# Mutating a minibinder against translation initiation factor IF-3

The target was translation initiation factor IF-3 from Anaplasmataceae.

Target sequence: MKTKKFSNKNKINEMITAKKVKLVDQNSVMIGVVDIEEALSRAKAVNLDLVEIVHDDQYPLCKIFDYSKYRYSHKKKISDSKKKQKTIIVKELKFKLNIGDNDYNVKLNMLRGFIERGDKVKISLRFIGREILHPEVGMEIIERLIRDTADIAKPENLPKKEGNIINMVLTAK

Starting minibinder: MSEEELKKFYMILRYAIEYVLGSDKFSEEMKDQMLVILWDMYLEVIDDISDEVADELDEIIDSRQ

Predicted complex (target, then binder):
Amino acid sequence: MKTKKFSNKNKINEMITAKKVKLVDQNSVMIGVVDIEEALSRAKAVNLDLVEIVHDDQYPLCKIFDYSKYRYSHKKKISDSKKKQKTIIVKELKFKLNIGDNDYNVKLNMLRGFIERGDKVKISLRFIGREILHPEVGMEIIERLIRDTADIAKPENLPKKEGNIINMVLTAK
Amino acid sequence: MSEEELKKFYMILRYAIEYVLGSDKFSEEMKDQMLVILWDMYLEVIDDISDEVADELDEIIDSRQ
């Protein structure tokens, strides 16, 4: 798994577990690699936050800025608005006919997590090239998914093939 | 700047950051310099678009990968 990926859920201040970090100060000046204690001290000195903007196993890239004004409100908005209304979200998971067991299990775990949170999951299975001639192979994957989730989910409708895609929506019990 | 132009600019910044993170073409020092600039621009754009719009655009970007 690659460790360098964009994330809008940043570690801040004491949540940063690395012992050394690449530090960018509040004026966007690269300071370089410093101990985590020095980075935290610099952030406190200017009453700002130390924020990990790029994760890296060796030296994560961290920047000093006001995290409270950085309004990535996934968490905050979910906390405030879900107190007042419940919104059912339909998550989409895409499958290929030649999916390997490891990749299947990863997606199955995601599917189970979404259902347990109350979301619906749209399964999309795309046929490519000669695969269109063998729709039964795609249906086998769909049936496997139904069996593997039967303890927590049920199909909302029968799987429907439209062109080169089979779609099915799974919902909690 | 129009809402449509803001959305497009947000997408461009997200793709640029992802490109730099995954690229073999640049030294680590060059990547760091580019990321500092791109992240500063990202922070300014996120102030100008609603959280709902940003969430929607992030979902689109993530689904294409």

All structures and outcomes below were computed, and no affinity was measured.

## Glu18Gln and Leu43Tyr

Binder Glu18, in helix 1, lay against target Phe6, and Leu43, in helix 2, against target Phe65 and Tyr70. Binding-wise, the candidate was predicted to be essentially unchanged, so the start remained the running best. Gln18 hydrogen-bonded to the target backbone at Lys4 and Phe6, and Tyr43 at Asp66. Lost packing against target Lys22 and Leu61 may have offset these gains.

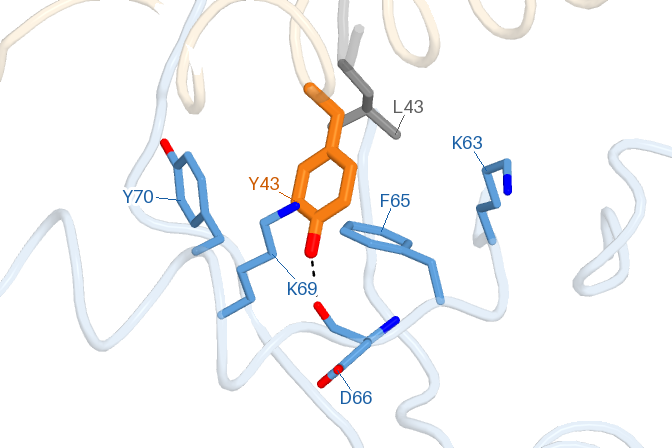
Leu43Tyr near target Phe65, Asp66 and Tyr70, with the old side chain gray, the new one orange and target residues blue. These views use one predicted model apiece and draw its polar contacts as dashes; the text counts only contacts that most of the models share.

## Tyr10Met and Ile46Phe

Binder Tyr10, in helix 1, had no lasting contact, while Ile46, in helix 2, grazed target Tyr70. With both mutations, predicted affinity held steady, and neither was kept. Phe46 rested against target Tyr70 and His74, but extra aromatic contact apparently added little.

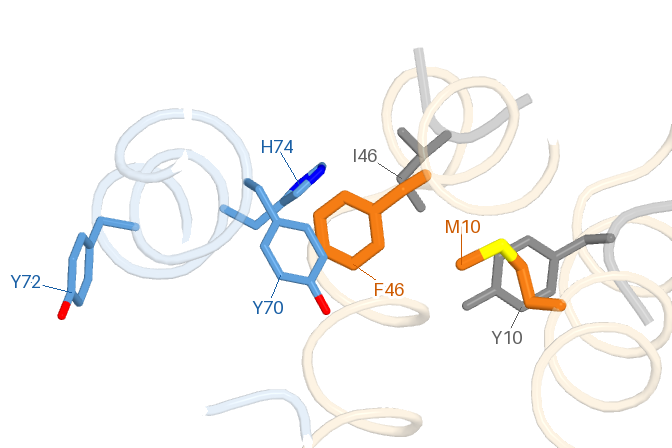
Ile46Phe and Tyr10Met, with target Tyr70, Tyr72 and His74.

## Leu35Val and Ser63Ala

Binder Leu35, in helix 2, touched target Leu61; Ser63, in helix 3, had no partner. Applied to this binder, the pair was predicted to be neutral and was set aside. Val35 still reached Leu61, suggesting that a smaller hydrophobic side chain sufficed.

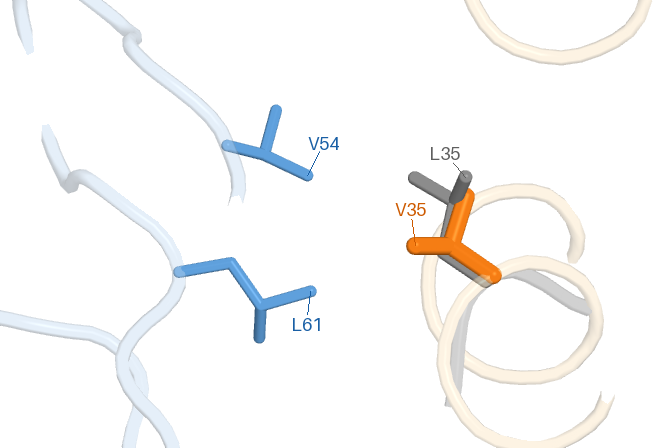
Leu35Val near target Val54 and Leu61, with the old binder overlaid on the new pose.

## Glu18Ala, Asp32Trp and Glu52Leu

Binder Glu18 touched target Phe6, and Asp32, in helix 2, met target Met30 and formed a salt bridge with Lys22. Binder Glu52, in helix 3, had no stable contact. For predicted binding, the combination was detrimental and was dropped. The candidate could not be placed reliably, so no contacts explained the loss.

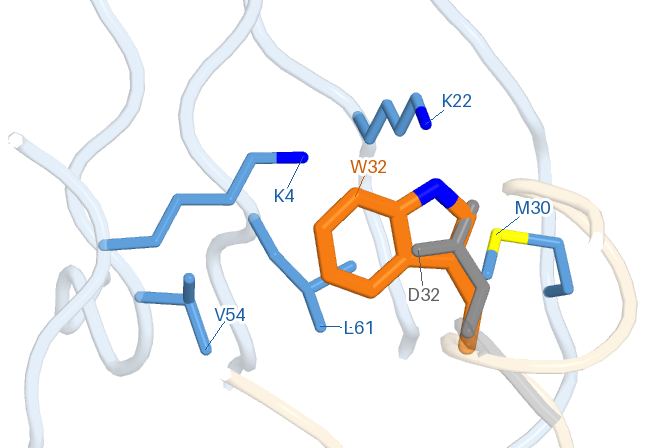
Asp32Trp overlaid on the earlier pose, near target Lys22, Met30 and Leu61.

## Leu43Met

Binder Leu43 sat against target Phe65 and Tyr70. Binding-wise, the variant was predicted to be improved, and it became the running best. Met43 kept both partners and added target Tyr67 and a backbone hydrogen bond to Tyr70. The pose shifted, bringing binder Trp39 against target Val51. Flexible, unbranched methionine probably fitted the aromatic cluster better than leucine.

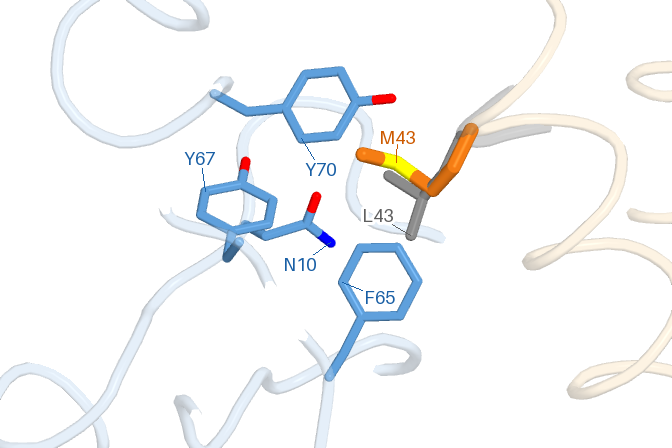
Leu43Met near target Phe65, Tyr67 and Tyr70, with the old binder overlaid on the new pose.

## Asp32Ile and Asp47Ser

In binder helix 2, Asp32 formed salt bridges with target Lys4 and Lys22, and Asp47 with target Lys69. When the binder carried both mutations, its predicted affinity fell, and the running best stood. Ile32 met target Met30 and Leu61, while Ser47 only brushed target Tyr70. The new packing probably could not repay the lost salt bridges, which included one from binder Asp40 to target Lys63.

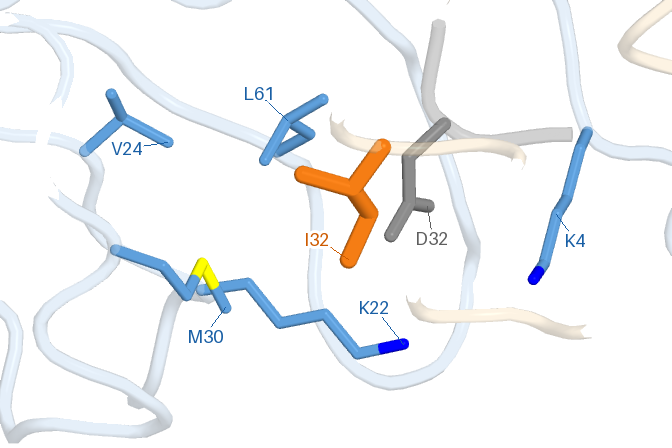
Asp32Ile near target Lys4, Lys22, Met30 and Leu61.

## Leu35Val and Ile46Lys

Binder Leu35 now touched target Val54, and Ile46 had no lasting contact. Applied together, the mutations were predicted to benefit binding, and both were carried forward. Val35 met target Leu61, while Lys46 lay along target Tyr70 and hydrogen-bonded to the Asn8 backbone. Lysine's long chain and polar tip seemed the likelier cause, since Leu35Val had appeared in a neutral candidate, but neither mutation was isolated.

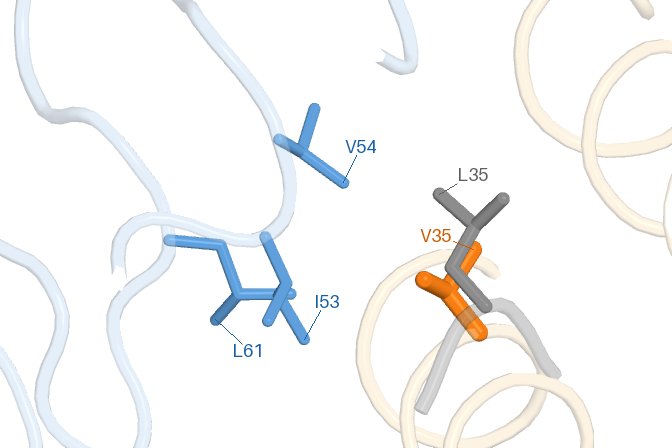
Leu35Val near target Ile53, Val54 and Leu61.

## Glu28Asn, Ile49Ala and Asp51Pro

Binder Glu28, in helix 2, paired with target Lys4. Ile49, in the binder loop after that helix, had no partner, and Asp51, in helix 3, grazed target Ser73. For modelled binding, the set was detrimental and was discarded. Asn28 lost the salt bridge, and Ala49 and Pro51 made no stable contact. The missing charge or an altered loop could have been responsible.

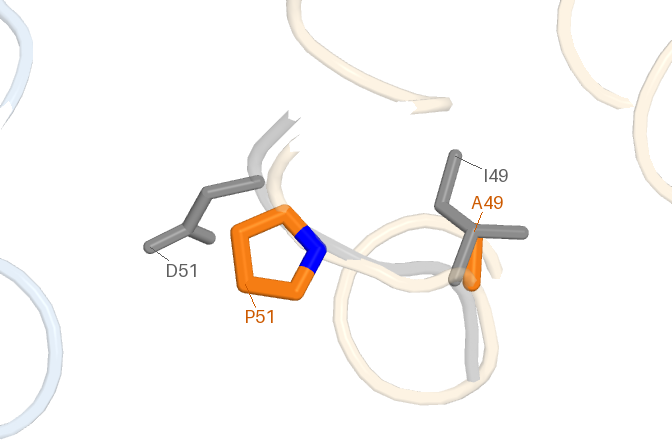
Asp51Pro and Ile49Ala, with the old binder overlaid on the new pose.

## Glu18Asp and Asp40Leu

Binder Glu18 skimmed target Phe6, while Asp40, in helix 2, hydrogen-bonded to target Ser28 and paired with Lys63. Binding-wise, the candidate was computed to be about unchanged and was not kept. Asp18 stayed marginal, and in a shifted pose Leu40 leaned on target Lys63 and Phe65. Nonpolar contact apparently compensated for the polar bonds.

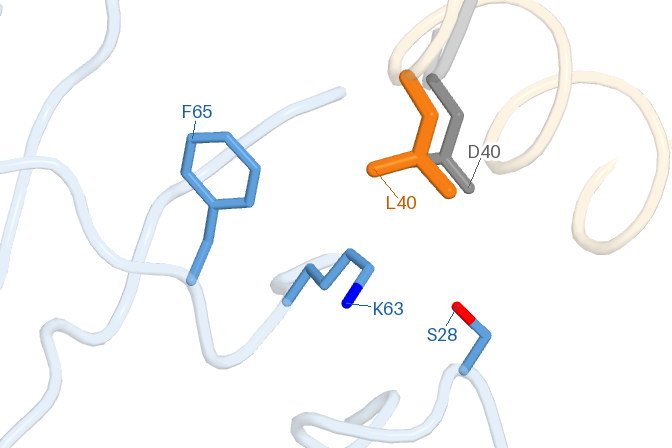
Asp40Leu near target Ser28, Lys63 and Phe65.

## Lys31Glu, Asp32Ile and Asp47Ser

In binder helix 2, Lys31 had no partner, Asp32 paired with target Lys22, and Asp47 with target Lys69. With all three mutations, predicted affinity rose, giving a new running best. Glu31 formed a salt bridge with target Lys4, and binder Glu28 switched to target Lys22. Ile32 covered target Met30 and Leu61. Ser47 met target Tyr70 and hydrogen-bonded to Lys77, which also paired with binder Asp48.

Asp32Ile and Asp47Ser had fared worse earlier. Glu31 plausibly made the difference by keeping target Lys4 and Lys22 both paired, although the binder had also acquired Val35 and Lys46 in between.

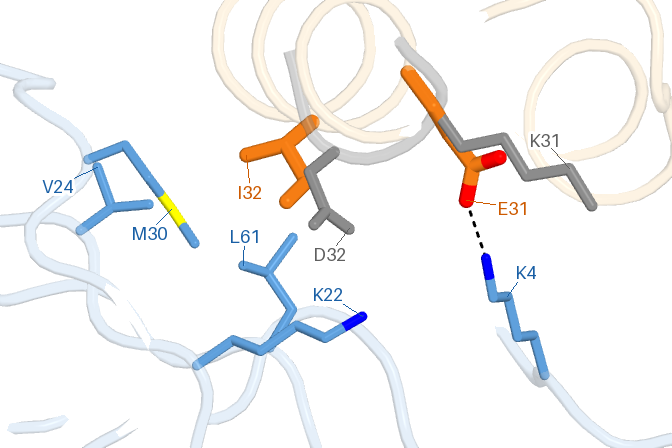
Asp32Ile and Lys31Glu near target Lys4, Lys22, Met30 and Leu61.

## Met11Ile, Asp48Gly and Asp62Glu

Binder Asp48, ending helix 2, paired with target Lys77; Met11 in helix 1 and Asp62 in helix 3 had no lasting contacts. Applied to this binder, the set was predicted to be detrimental and was dropped. Glu62 hydrogen-bonded to target Asn8, but Gly48 lost the salt bridge. Hydrogen bonds from binder Ser47 to target Lys77 and from the binder's Ile49 backbone to target His74 also vanished, and this wider loss may have mattered most.

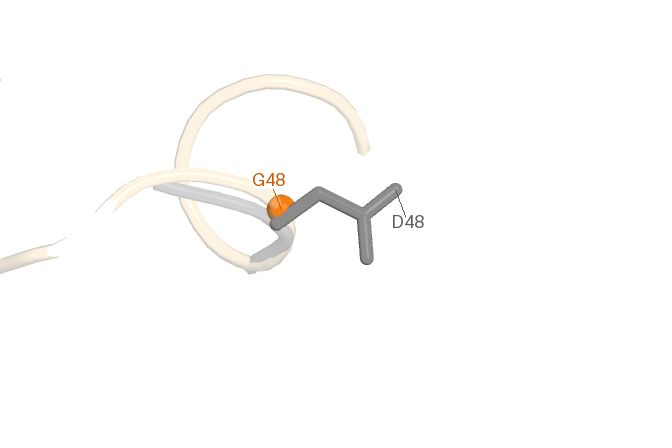
Asp48Gly, with the old binder overlaid on the new pose.

## Met43Tyr, Ser50Leu and Asp55Gln

Binder Met43 touched target Phe65 and Tyr70, loop residue Ser50 grazed target His74 and Ile78, and Asp55, in helix 3, paired with target Lys9. For predicted binding, the combination was strongly detrimental and was rejected. Tyr43 gained hydrogen bonds to the target backbone and Leu50 met target Ser81, but Gln55 lost the salt bridge. Binder Ser47 and Ile49 also lost their hydrogen bonds. Tyr43 had been tolerated earlier, so these losses seemed a likelier explanation than its bulk alone.

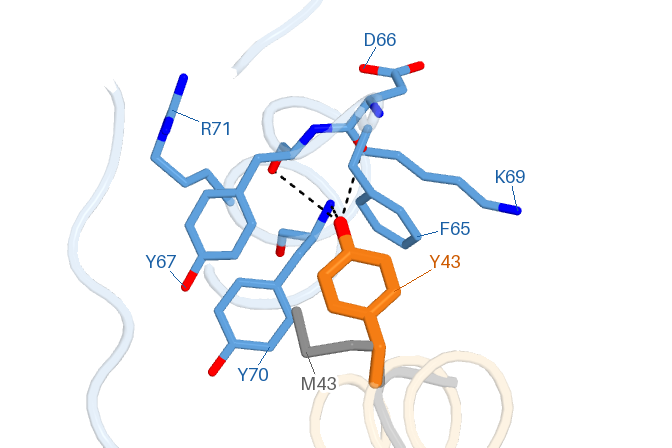
Met43Tyr near target Phe65, Asp66, Tyr67 and Tyr70, with the old binder overlaid on the new pose.

## Glu18Arg and Tyr42Leu

Binder Tyr42, in helix 2, rested on target Phe6, which binder Glu18 only brushed. Binding-wise, the candidate was predicted to be impaired and was discarded. Arg18 found no partner, and Leu42 still touched Phe6, but the pose shifted and the bonds to target His74 and Lys77 broke. Either losing the aromatic ring or adding positive charge near a lysine-rich surface could have moved the binder.

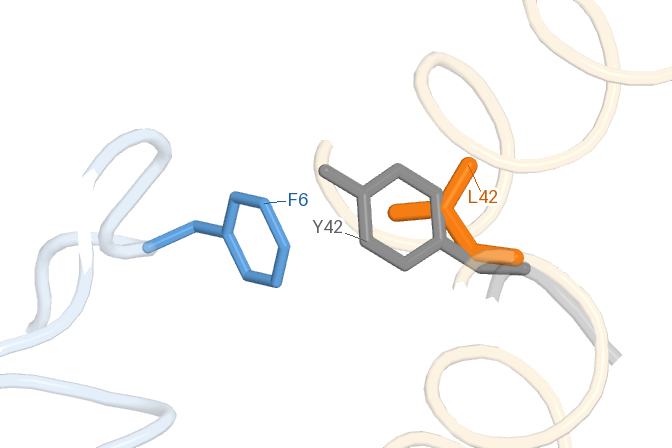
Tyr42Leu beside target Phe6, with the old binder overlaid on the new pose.

## Asp51Glu

Binder Asp51 made only glancing contact with target His74. With glutamate there, predicted affinity fell, so aspartate stayed. Glu51 merely skimmed target His74 and Lys75, while binder residues 47–49 lost their bonds to target Lys77 and His74. Because charge was preserved, the longer side chain probably disturbed the neighbouring loop.

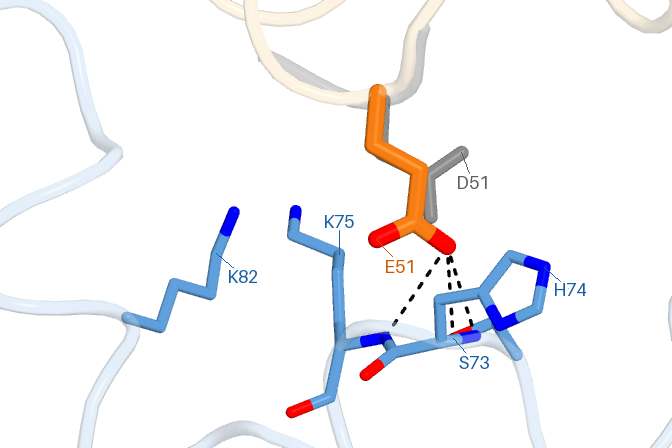
Asp51Glu near target His74 and Lys75, with the old binder overlaid on the new pose.

## Tyr42Lys, Asp51Lys and Asp58Ser

Binder Tyr42 lay on target Phe6, Asp51 grazed target His74, and Asp58, in helix 3, hydrogen-bonded to target Asn8. Applied together, the mutations were predicted to be severely detrimental and were rejected. No reliable pose emerged to explain this, though repulsion between the added lysines and the basic target surface was plausible.

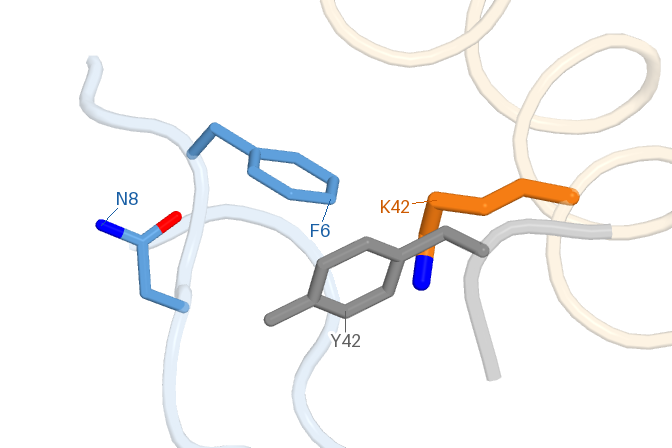
Tyr42Lys, with target Phe6 and Asn8.

## Asp40Glu, Ser47Gly and Asp48Gly

Binder Asp40 now scarcely reached target Ser28 and Lys63, while Ser47 and Asp48 both held target Lys77. For computed binding, the set was neutral and was not adopted. The glycines kept only faint contacts, but Glu40 hydrogen-bonded to Ser28 and formed a salt bridge with Lys63. Its longer reach may have balanced the losses at Lys77.

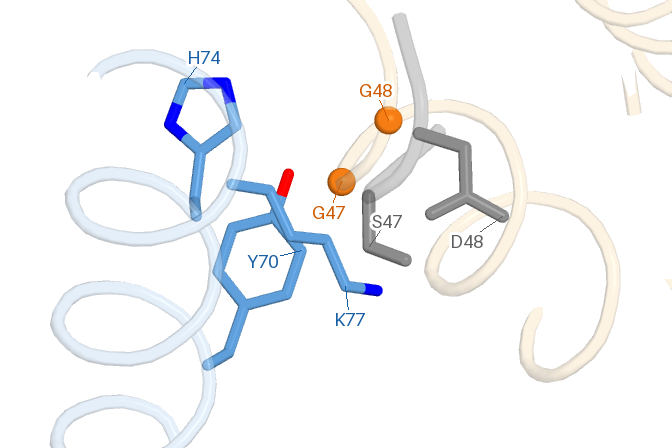
Ser47Gly and Asp48Gly near target Tyr70, His74 and Lys77.

## Phe9Gln and Asp62Glu

Neither binder Phe9, in helix 1, nor Asp62 contacted the target consistently. Binding-wise, the candidate was predicted to be about unchanged, and the running best stood. Gln9 found no partner and Glu62 only brushed target Asn8, suggesting that both positions were peripheral.

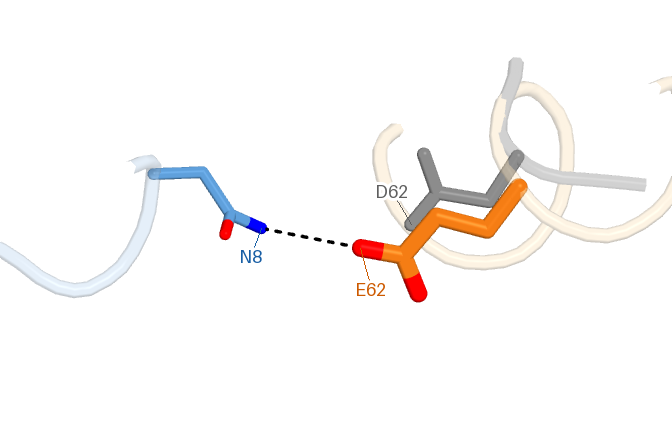
Asp62Glu beside target Asn8.

## Glu28Leu and Ile49Leu

Binder Glu28 paired with target Lys22, and the Ile49 backbone hydrogen-bonded to target His74. When the binder carried both leucines, its expected affinity fell, and neither was kept. Both interactions disappeared, along with the bonds to target Lys77. As with Glu28Asn and Ile49Ala, lost charge and a reshaped loop were plausible but inseparable causes.

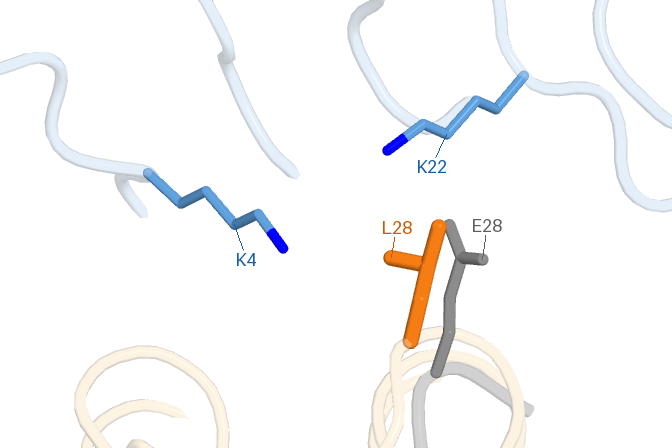
Glu28Leu near target Lys4 and Lys22.

## Glu31Gln, Lys46Ala and Ile49Leu

Binder Glu31 paired with target Lys4, Lys46 hydrogen-bonded to the target's Asn8 backbone, and Ile49 to target His74. For predicted binding, the combination was strongly detrimental and was dropped. Gln31 replaced the salt bridge with a hydrogen bond, while Ala46 and Leu49 kept only slight contacts. Weakening several separate anchors at once probably accounted for the large fall.

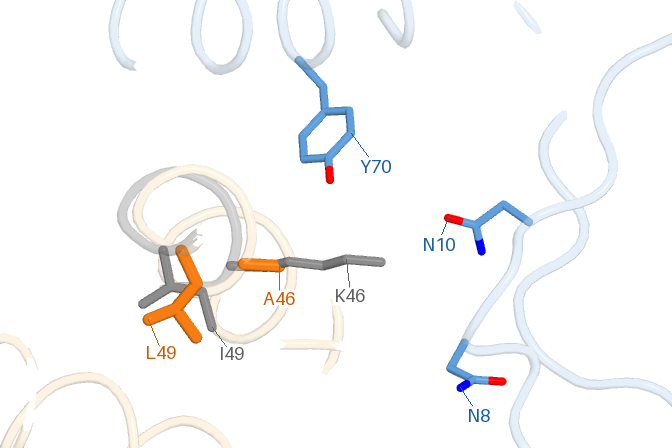
Lys46Ala and Ile49Leu, with target Asn8, Asn10 and Tyr70.

## The resulting design

The overall best carried Lys31Glu, Asp32Ile, Leu35Val, Leu43Met, Ile46Lys and Asp47Ser. It was predicted to bind far better than the start, with a confidently modelled interface.

Final sequence: MSEEELKKFYMILRYAIEYVLGSDKFSEEMEIQMVVILWDMYMEVKSDISDEVADELDEIIDSRQ

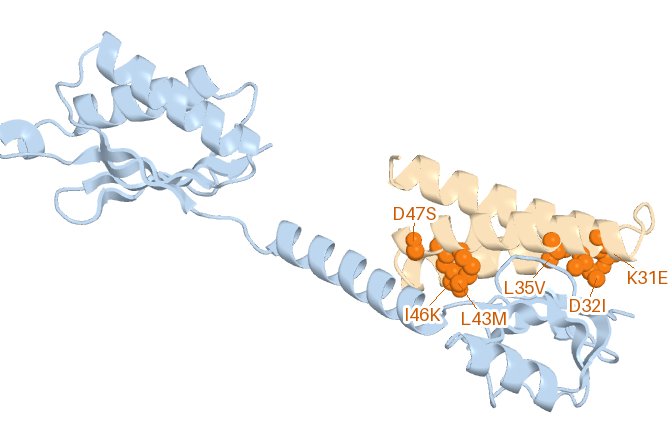
The final complex, with the target pale blue, the binder pale orange and side chains that differ from the start as orange spheres.

## What the predictions favored

The predictions favored a hydrophobic centre built mainly on binder helix 2. Trp39 contacted target Phe6, Val51, Ile53, Lys63 and Phe65. Binder Arg14, Ile17, Leu21 and Tyr42 also surrounded Phe6, and binder Val36 met target Val24 and Lys63. Of these binder residues, only Tyr42 was varied, both times in poorer candidates. The only isolated gain was flexible Met43 against target Phe65 and Tyr70.

Around that centre, they favored binder acids facing target lysines: Glu28 with Lys22, Glu31 with Lys4, Asp48 with Lys77, and Asp55 with Lys9. Hydrophobic Ile32, over target Met30 and Leu61, featured in a gain only alongside Glu31. Binder Lys46 and Asp58 supplied hydrogen bonds to target Asn8, and small, polar Ser47 supplied one to target Lys77.

The predictions argued against replacing binder Ile49 or Asp51, even conservatively, and against removing salt bridges without compensating contacts. Most of this evidence came from combined mutations, so it supported these groups of interactions more firmly than any single side chain.